# Mutating a minibinder against ribonuclease PH

The target is ribonuclease PH from *Parasynechococcus marenigrum*.

Target sequence: MPAPTPKRADGRGATELRPFSVDWDPMSFALSSLIVRTGRTAVLCSVSLEEDVPRWRRGNGCGWLSAEYRLLPGSTPQRQSRELMKLSGRTQEIQRLIGRSLRAVLDMDALGERTLLIDCDVIQADAGTRTASITGAWIALRRACDLLRSQGVLTQDPIRQQLAAVSVGLIDGTPLLDLDYSEDSRADVDLNVVTAGDGRLLELQGTAEQAPFSRSELDAMLNLAESGLQELMQGQRHALATAAGSAIS

Starting binder: RREYRRYFRERFYAFFLRYFRRFRKRARREGLTDRREIVRRFFAELRRLGSYNEDLAEQIPRIERLFLAAS

This is the structural model for those sequences.
């Protein structure tokens, strides 16, 4: 008889994602923009294009993608000066993860000597801001590249695969999918998983905050993440289909 | 406390400035060179973001005035 599933404050089962949605085009002047929501976490994701590359990339016909990640003031549940001072190092780590993950599914030759600028601005933080940022930024990037192709700016599709990210926590020995802040703050382990559309891992970041974890616990968390990521990728495809439908009215 | 308030103000200003630079670049390509009009159009576009964050909504008119005053 398996152990009972721990109760979650929002009533979710252990394998259940938070509600996922996308609000399109909050900034009409961006090439692509959206607010991705996962539970109460909300991130503004936007894509801009520069017709140039950094100097170190010039001359090879290859493009680039860079990401910035920021917490807006008032986005966190508690406002304390010391906690906000710590965020600068963490935000740099997160923006590097976002950039790496997105670049891993891009064909830089297909982009040409252009740079895609990704901005992820956290409007409301309730845990999972880095995974929401990756998942939402990919949606914005897909829309931006489709637009650039329809305009004839790009002749090839630079996106090789879908990309999504999710967190899994280990709480009192039980893996729980997609932690909110109350869960994240007390989790023994927080694991962030980034996969491509073919199911292969791109990034795996784990932190044992309260206690170490075993290989079998890692496998359980990865299995949970895999099912959550399949569902998130369906959500990404639905958000993109809805944007195409909104052009009809 | 003073460090928190300075950090808080810097983050709002940086947020607006990052997007303003991109908006201005586009506006200039389209032939609009009047900085005050560019600023007004930028903040008109951004007012929708105020519905997502109370602190942002409060700051929009304050930062707009700073942008209008800048030379």

All structures here are modelled, so every binding effect is a prediction, not a measurement.

## Candidate 1

Q: Categorise the binder mutation Tyr4→Glu: affinity-enhancing, affinity-reducing or affinity-neutral.

A: Affinity-enhancing, by prediction; it becomes the baseline. In helix 1, Tyr4 rests against target Arg79, Gln80 and Leu84, whereas glutamate finds no lasting partner. The gain may reflect reduced positive charge on an arginine-rich helix, or new hydrogen bonds elsewhere.

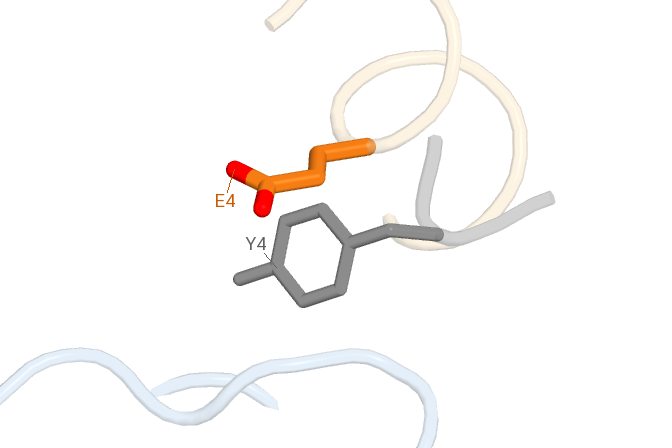
Tyr4→Glu, old binder overlaid on the new pose: old side chain gray, new orange, and target residues (blue elsewhere) too distant to draw. The close-ups each come from a single predicted structure, whose polar contacts are dashed; the description keeps to bonds found in a majority of the models.

## Candidate 2

Q: Is Phe12→Tyr + Leu56→Phe worth synthesizing for tighter binding?

A: No, it is predicted to bind worse. Either ring at binder position 12 meets target Pro73, and position 56 stays off the target. Binder Phe8 and Phe15 lose target Pro73 and Leu44 respectively, suggesting disturbed hydrophobic packing.

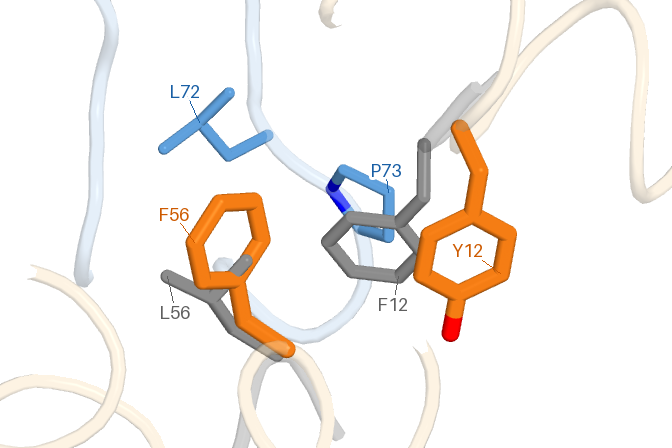
Phe12→Tyr + Leu56→Phe, with target Leu72 and Pro73.

## Candidate 3

Q: How does Tyr7→Phe + Arg11→Asn alter the interaction with the target?

A: The predicted interaction is essentially unaltered, so the baseline stays. Binder Phe7 gains target Leu84, and Asn11 keeps arginine's contact with target Pro73. Losses elsewhere, including binder Leu46 against target Met27, may offset the gain.

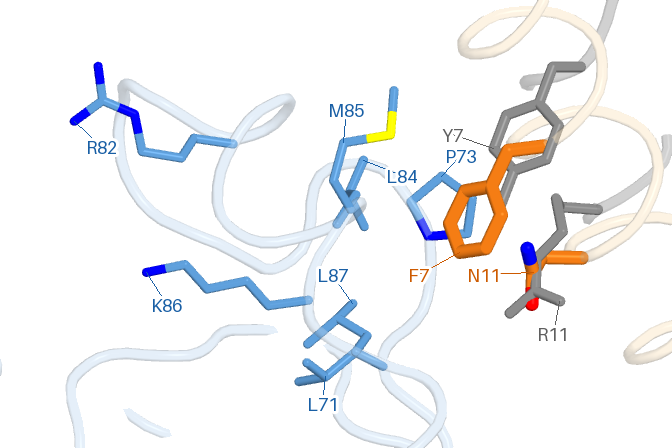
Tyr7→Phe + Arg11→Asn, with target residues including Leu71, Pro73 and Leu84.

## Candidate 4

Q: Is Arg22→Met + Glu45→Leu affinity-enhancing, affinity-reducing or affinity-neutral?

A: Affinity-enhancing in the model; both mutations join the baseline. The binder gives up Arg22's salt bridge to target Asp119 and hydrogen bond to Ser48, along with the hydrogen bonds from its helix 2 Glu45 to target Ser28. Both replacements settle against target Phe29. Burying that ring plausibly outweighs the lost polar bonds, though neither mutation can be credited alone.

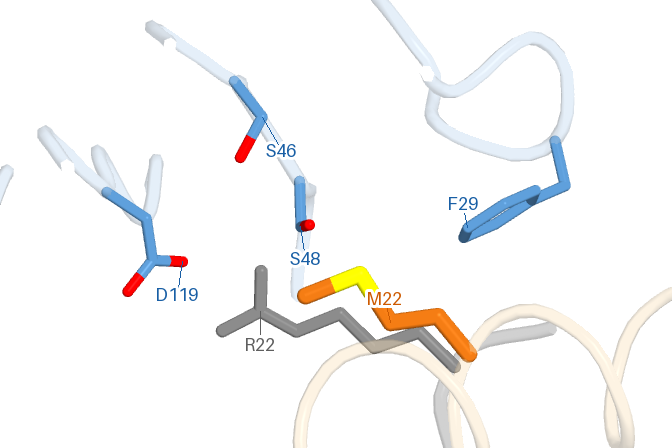
Arg22→Met, with target Phe29, Ser46, Ser48 and Asp119.

## Candidate 5

Q: If the goal is tighter binding, is Leu17→Arg + Leu56→Phe worth making?

A: Probably not; predicted binding looks unchanged. Binder position 17 has no stable partner either way. In helix 3, Phe56 reaches target Leu72, which leucine only grazes, without evident net benefit.

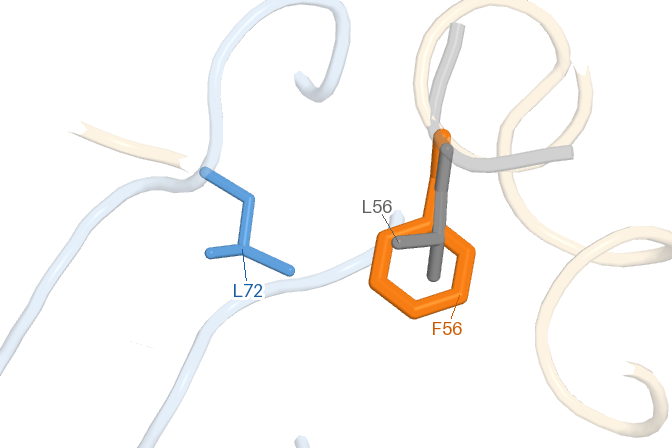
Leu56→Phe, with target Leu72.

## Candidate 6

Q: State how Arg26→Ala + Ile60→Leu alters the interaction.

A: It leaves the computed interaction about the same and is not kept. Binder Arg26 lies against target Phe29 and hydrogen-bonds to the backbone there and at Ser28; alanine merely brushes Phe29. Binder position 60 remains outside the interface. The arginine's bonds therefore seem dispensable.

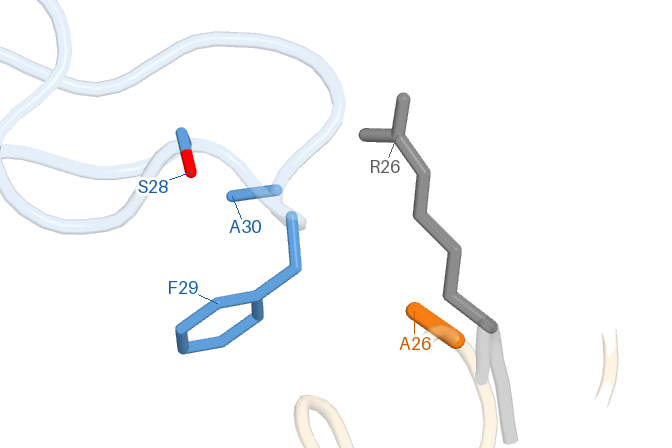
Arg26→Ala, with target Ser28, Phe29 and Ala30.

## Candidate 7

Q: Categorise Phe15→Tyr + Arg26→Trp: affinity-enhancing, affinity-reducing or affinity-neutral.

A: Affinity-reducing, as modelled. Binder Tyr15 gains a hydrogen bond to target Asp121 but loses phenylalanine's contact with target Leu44. Binder Trp26 still touches target Phe29, without arginine's backbone bonds. Burying a hydroxyl or accommodating a bulky indole could each be costly.

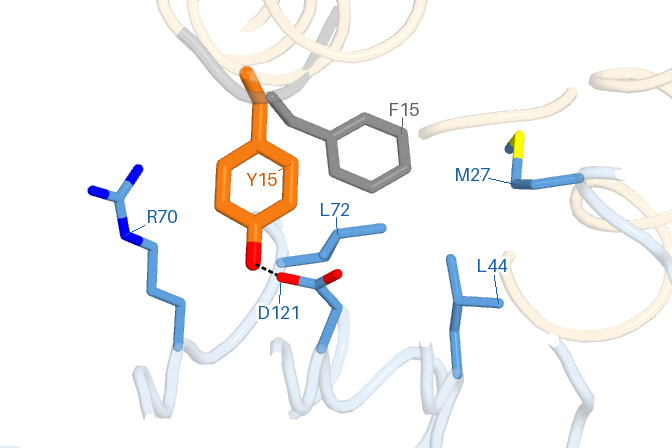
Phe15→Tyr, with target Met27, Leu44, Arg70, Leu72 and Asp121.

## Candidate 8

Q: Is Arg11→Trp + Tyr19→Phe worth synthesizing for higher affinity?

A: Probably not; computed binding is about level. Binder Trp11 retains target Pro73. Without its hydroxyl, binder residue 19 loses hydrogen bonds to target Ser46 and Asp121, and it leaves target Met27, Phe29 and Leu44 for Leu72. The pose shifts, so new contacts may be compensating.

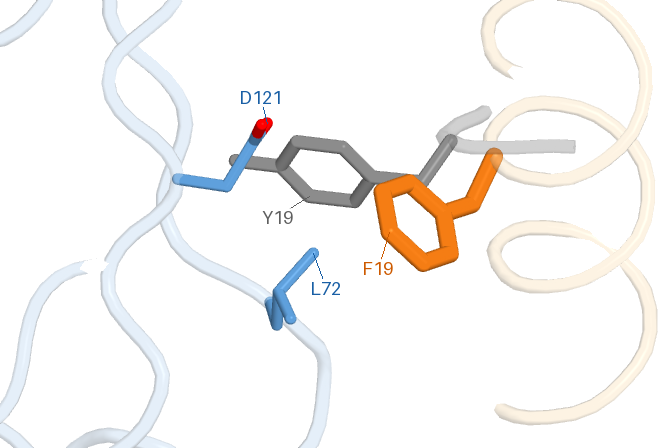
Tyr19→Phe, old binder overlaid on the new pose, with target Leu72 and Asp121.

## Candidate 9

Q: What does Ile63→Leu do to the interaction?

A: The predicted interaction is diminished. Neither side chain engages the target from helix 3, so direct contacts offer no explanation. The effect may be indirect: binder Arg26 and Arg48 lose hydrogen bonds to the target backbone.

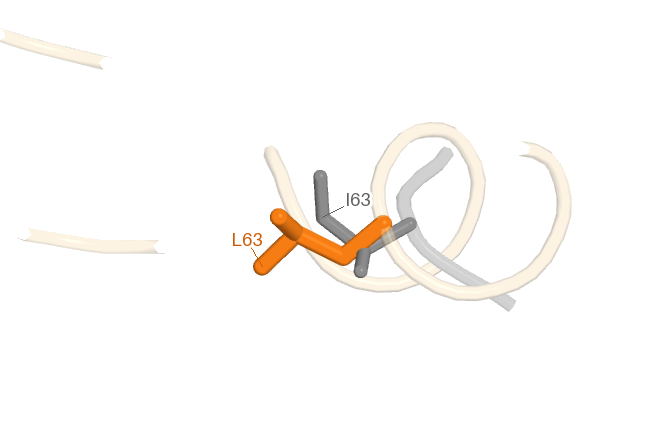
Ile63→Leu, with no target residue near enough to draw.

## Candidate 10

Q: On the current baseline, is Tyr7→Phe + Arg11→Asn affinity-enhancing, affinity-reducing or affinity-neutral?

A: Predicted to be affinity-enhancing; both mutations are carried forward. Where binder Tyr7 touches target Leu84, Phe7 nestles among target Leu71, Leu84 and Leu87. Binder Asn11 hydrogen-bonds to the target's Leu71 backbone and removes a positive charge beside target Arg70. Better burial and less repulsion are plausible causes. The same pair is neutral in candidate 3, so its value apparently depends on the surrounding sequence.

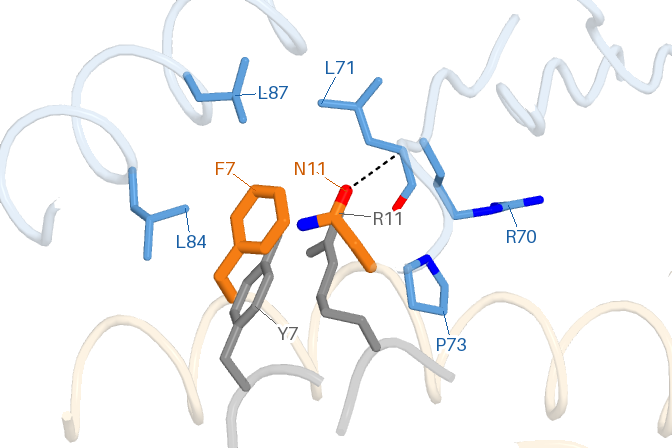
Tyr7→Phe + Arg11→Asn, with target Arg70, Leu71, Pro73, Leu84 and Leu87.

## Candidate 11

Q: Would Arg1→Gly be worth making for tighter binding?

A: Probably not; expected binding is about unchanged. Neither residue at the binder's first position holds onto the target. The modelled pose differs, which local contacts do not explain.

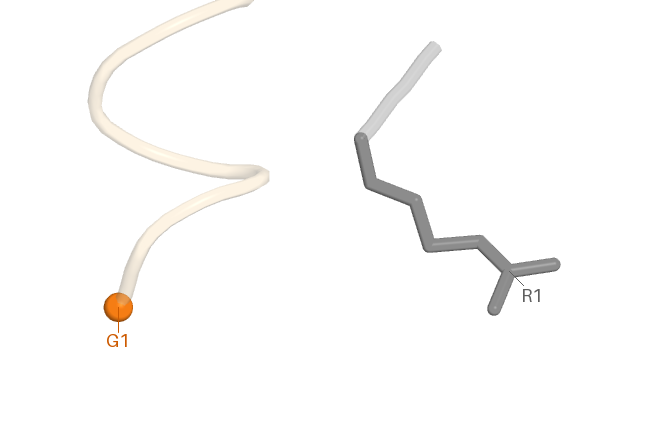
Arg1→Gly, old binder overlaid on the new pose, with no target residue within drawing range.

## Candidate 12

Q: State how Phe12→Tyr + Leu56→Phe alters the current baseline's interaction.

A: The modelled interaction is diminished. Binder Tyr12 adds a hydrogen bond to the target's Pro73 backbone, and Phe56 leans on target Leu72. However, binder Phe7 loses target Leu71, and binder Tyr19 loses its bond to target Asp121. Since candidate 5 tolerates Phe56, suspicion falls on Tyr12, though it is not tested alone.

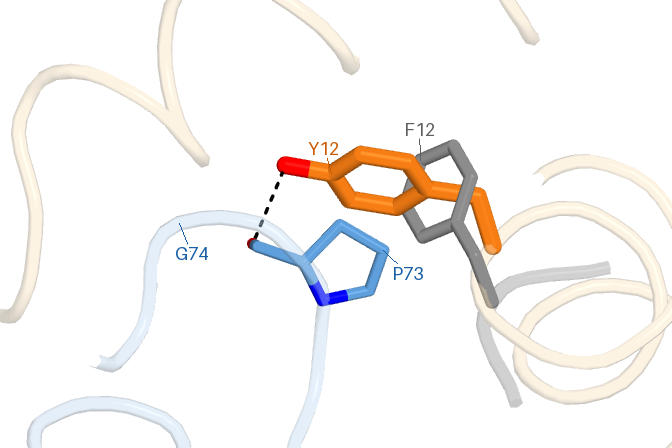
Phe12→Tyr, with target Pro73 and Gly74.

## Candidate 13

Q: Categorise Met22→Lys + Asn53→Phe: affinity-enhancing, affinity-reducing or affinity-neutral.

A: Strongly affinity-reducing, by prediction. The binder cannot be placed reliably, so only the old contacts offer clues. Lysine brings charge where methionine covers target Phe29. In the binder's loop, phenylalanine's side chain cannot reproduce Asn53's hydrogen bonds to the target backbone at Pro73 and Ile123. Either change could be responsible.

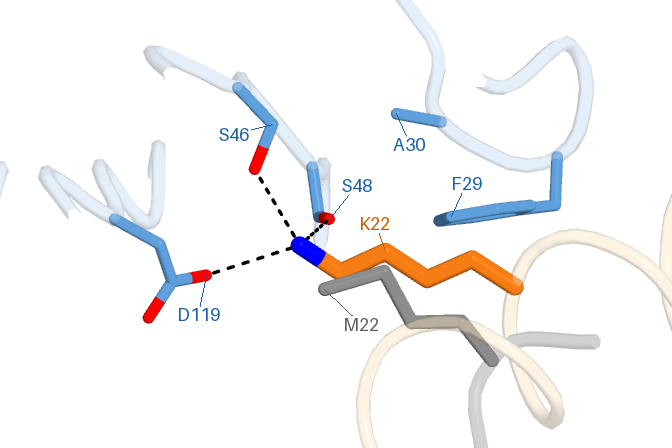
Met22→Lys, with target Phe29, Ala30, Ser46, Ser48 and Asp119.

## Candidate 14

Q: Is Tyr19→Asn + Asn53→Asp worth synthesizing for tighter binding?

A: No, it is predicted to bind far worse, and no trustworthy arrangement emerges. Asparagine is probably too short to replace binder Tyr19 against target Met27, Phe29 and Leu44. Aspartate's side chain at binder position 53 cannot donate hydrogen bonds to backbone carbonyls. This candidate and the previous one both remove Asn53, which suggests its importance without isolating it.

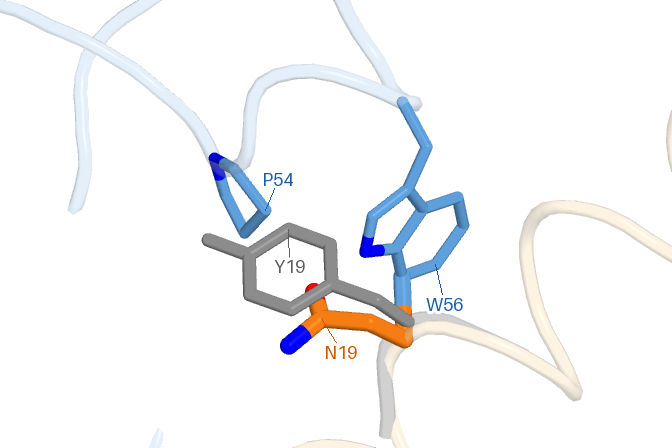
Tyr19→Asn, old binder overlaid on the new pose, with target Pro54 and Trp56.

## Candidate 15

Q: How does Leu45→Ile + Leu46→Phe alter the interaction?

A: The computed interaction is diminished. Binder positions 45 and 46 still meet target Phe29 and Met27 respectively, but binder Glu4 and Phe7 lose target Leu84 and Leu71. Altered branching and added bulk may change how the whole binder sits.

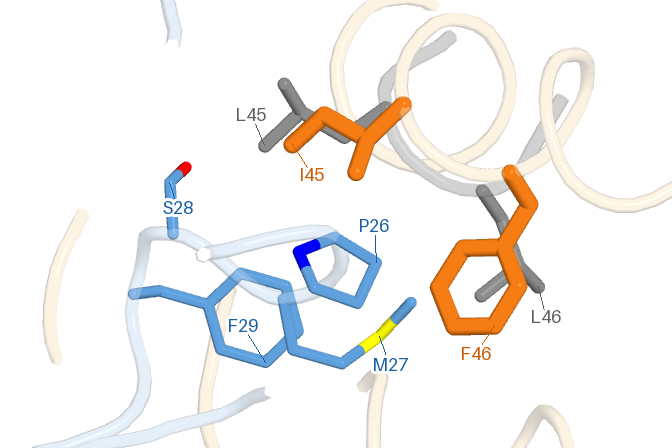
Leu45→Ile + Leu46→Phe, with target Pro26, Met27, Ser28 and Phe29.

## Candidate 16

Q: Is Tyr52→Met affinity-enhancing, affinity-reducing or affinity-neutral?

A: Affinity-reducing in the model. Methionine preserves packing against target Ile35 and Arg37, adds Ile123, and bonds through its backbone to target Gln124. It lacks tyrosine's hydrogen bonds to target Asp23 and Arg37, suggesting that this site rewards a ring with a polar tip.

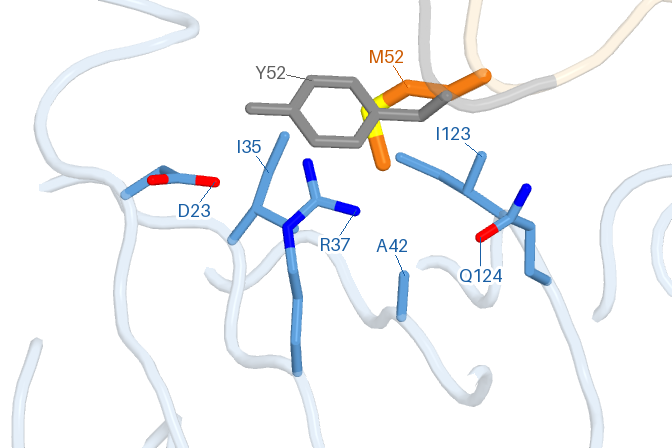
Tyr52→Met, with target residues including Asp23, Ile35, Arg37, Ile123 and Gln124.

## What this target wants

The best design is candidate 10, combining Tyr4→Glu + Tyr7→Phe + Arg11→Asn + Arg22→Met + Glu45→Leu. It is predicted to bind far better than the start, with moderate confidence in its interface.

Final binder: RREERRFFRENFYAFFLRYFRMFRKRARREGLTDRREIVRRFFALLRRLGSYNEDLAEQIPRIERLFLAAS

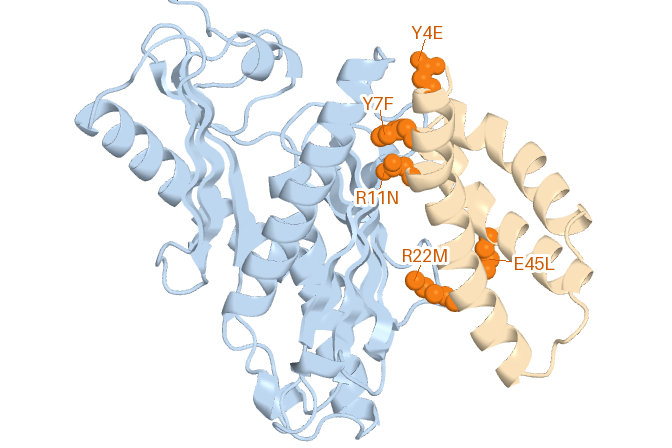
The final complex, target pale blue and binder pale orange, with side chains that differ from the start as orange spheres.

The predictions favor hydrophobic cover for target Phe29 and Met27, supplied by binder Tyr19, Met22, Phe23, Phe42, Leu45, Leu46 and Leu49. They also favor phenylalanines at binder positions 7, 12 and 15, against the target's leucines and Pro73, with a small neutral hydrogen-bonding residue at 11 and glutamate over tyrosine at 4.

Polar anchors complete the modelled interface: binder Arg18 pairs with target Asp119, Tyr19 with target Ser46 and Asp121, Tyr52 with target Asp23 and Arg37, and Asn53 with the target backbone.

The predictions disfavor methionine at binder position 52 and leucine at 63. With less certainty, because these mutations come in pairs, they also argue against hydroxyls at 12 and 15, tryptophan at 26, a short side chain at 19, positive charge at 22, reshaping the leucines at 45 and 46, and replacing Asn53.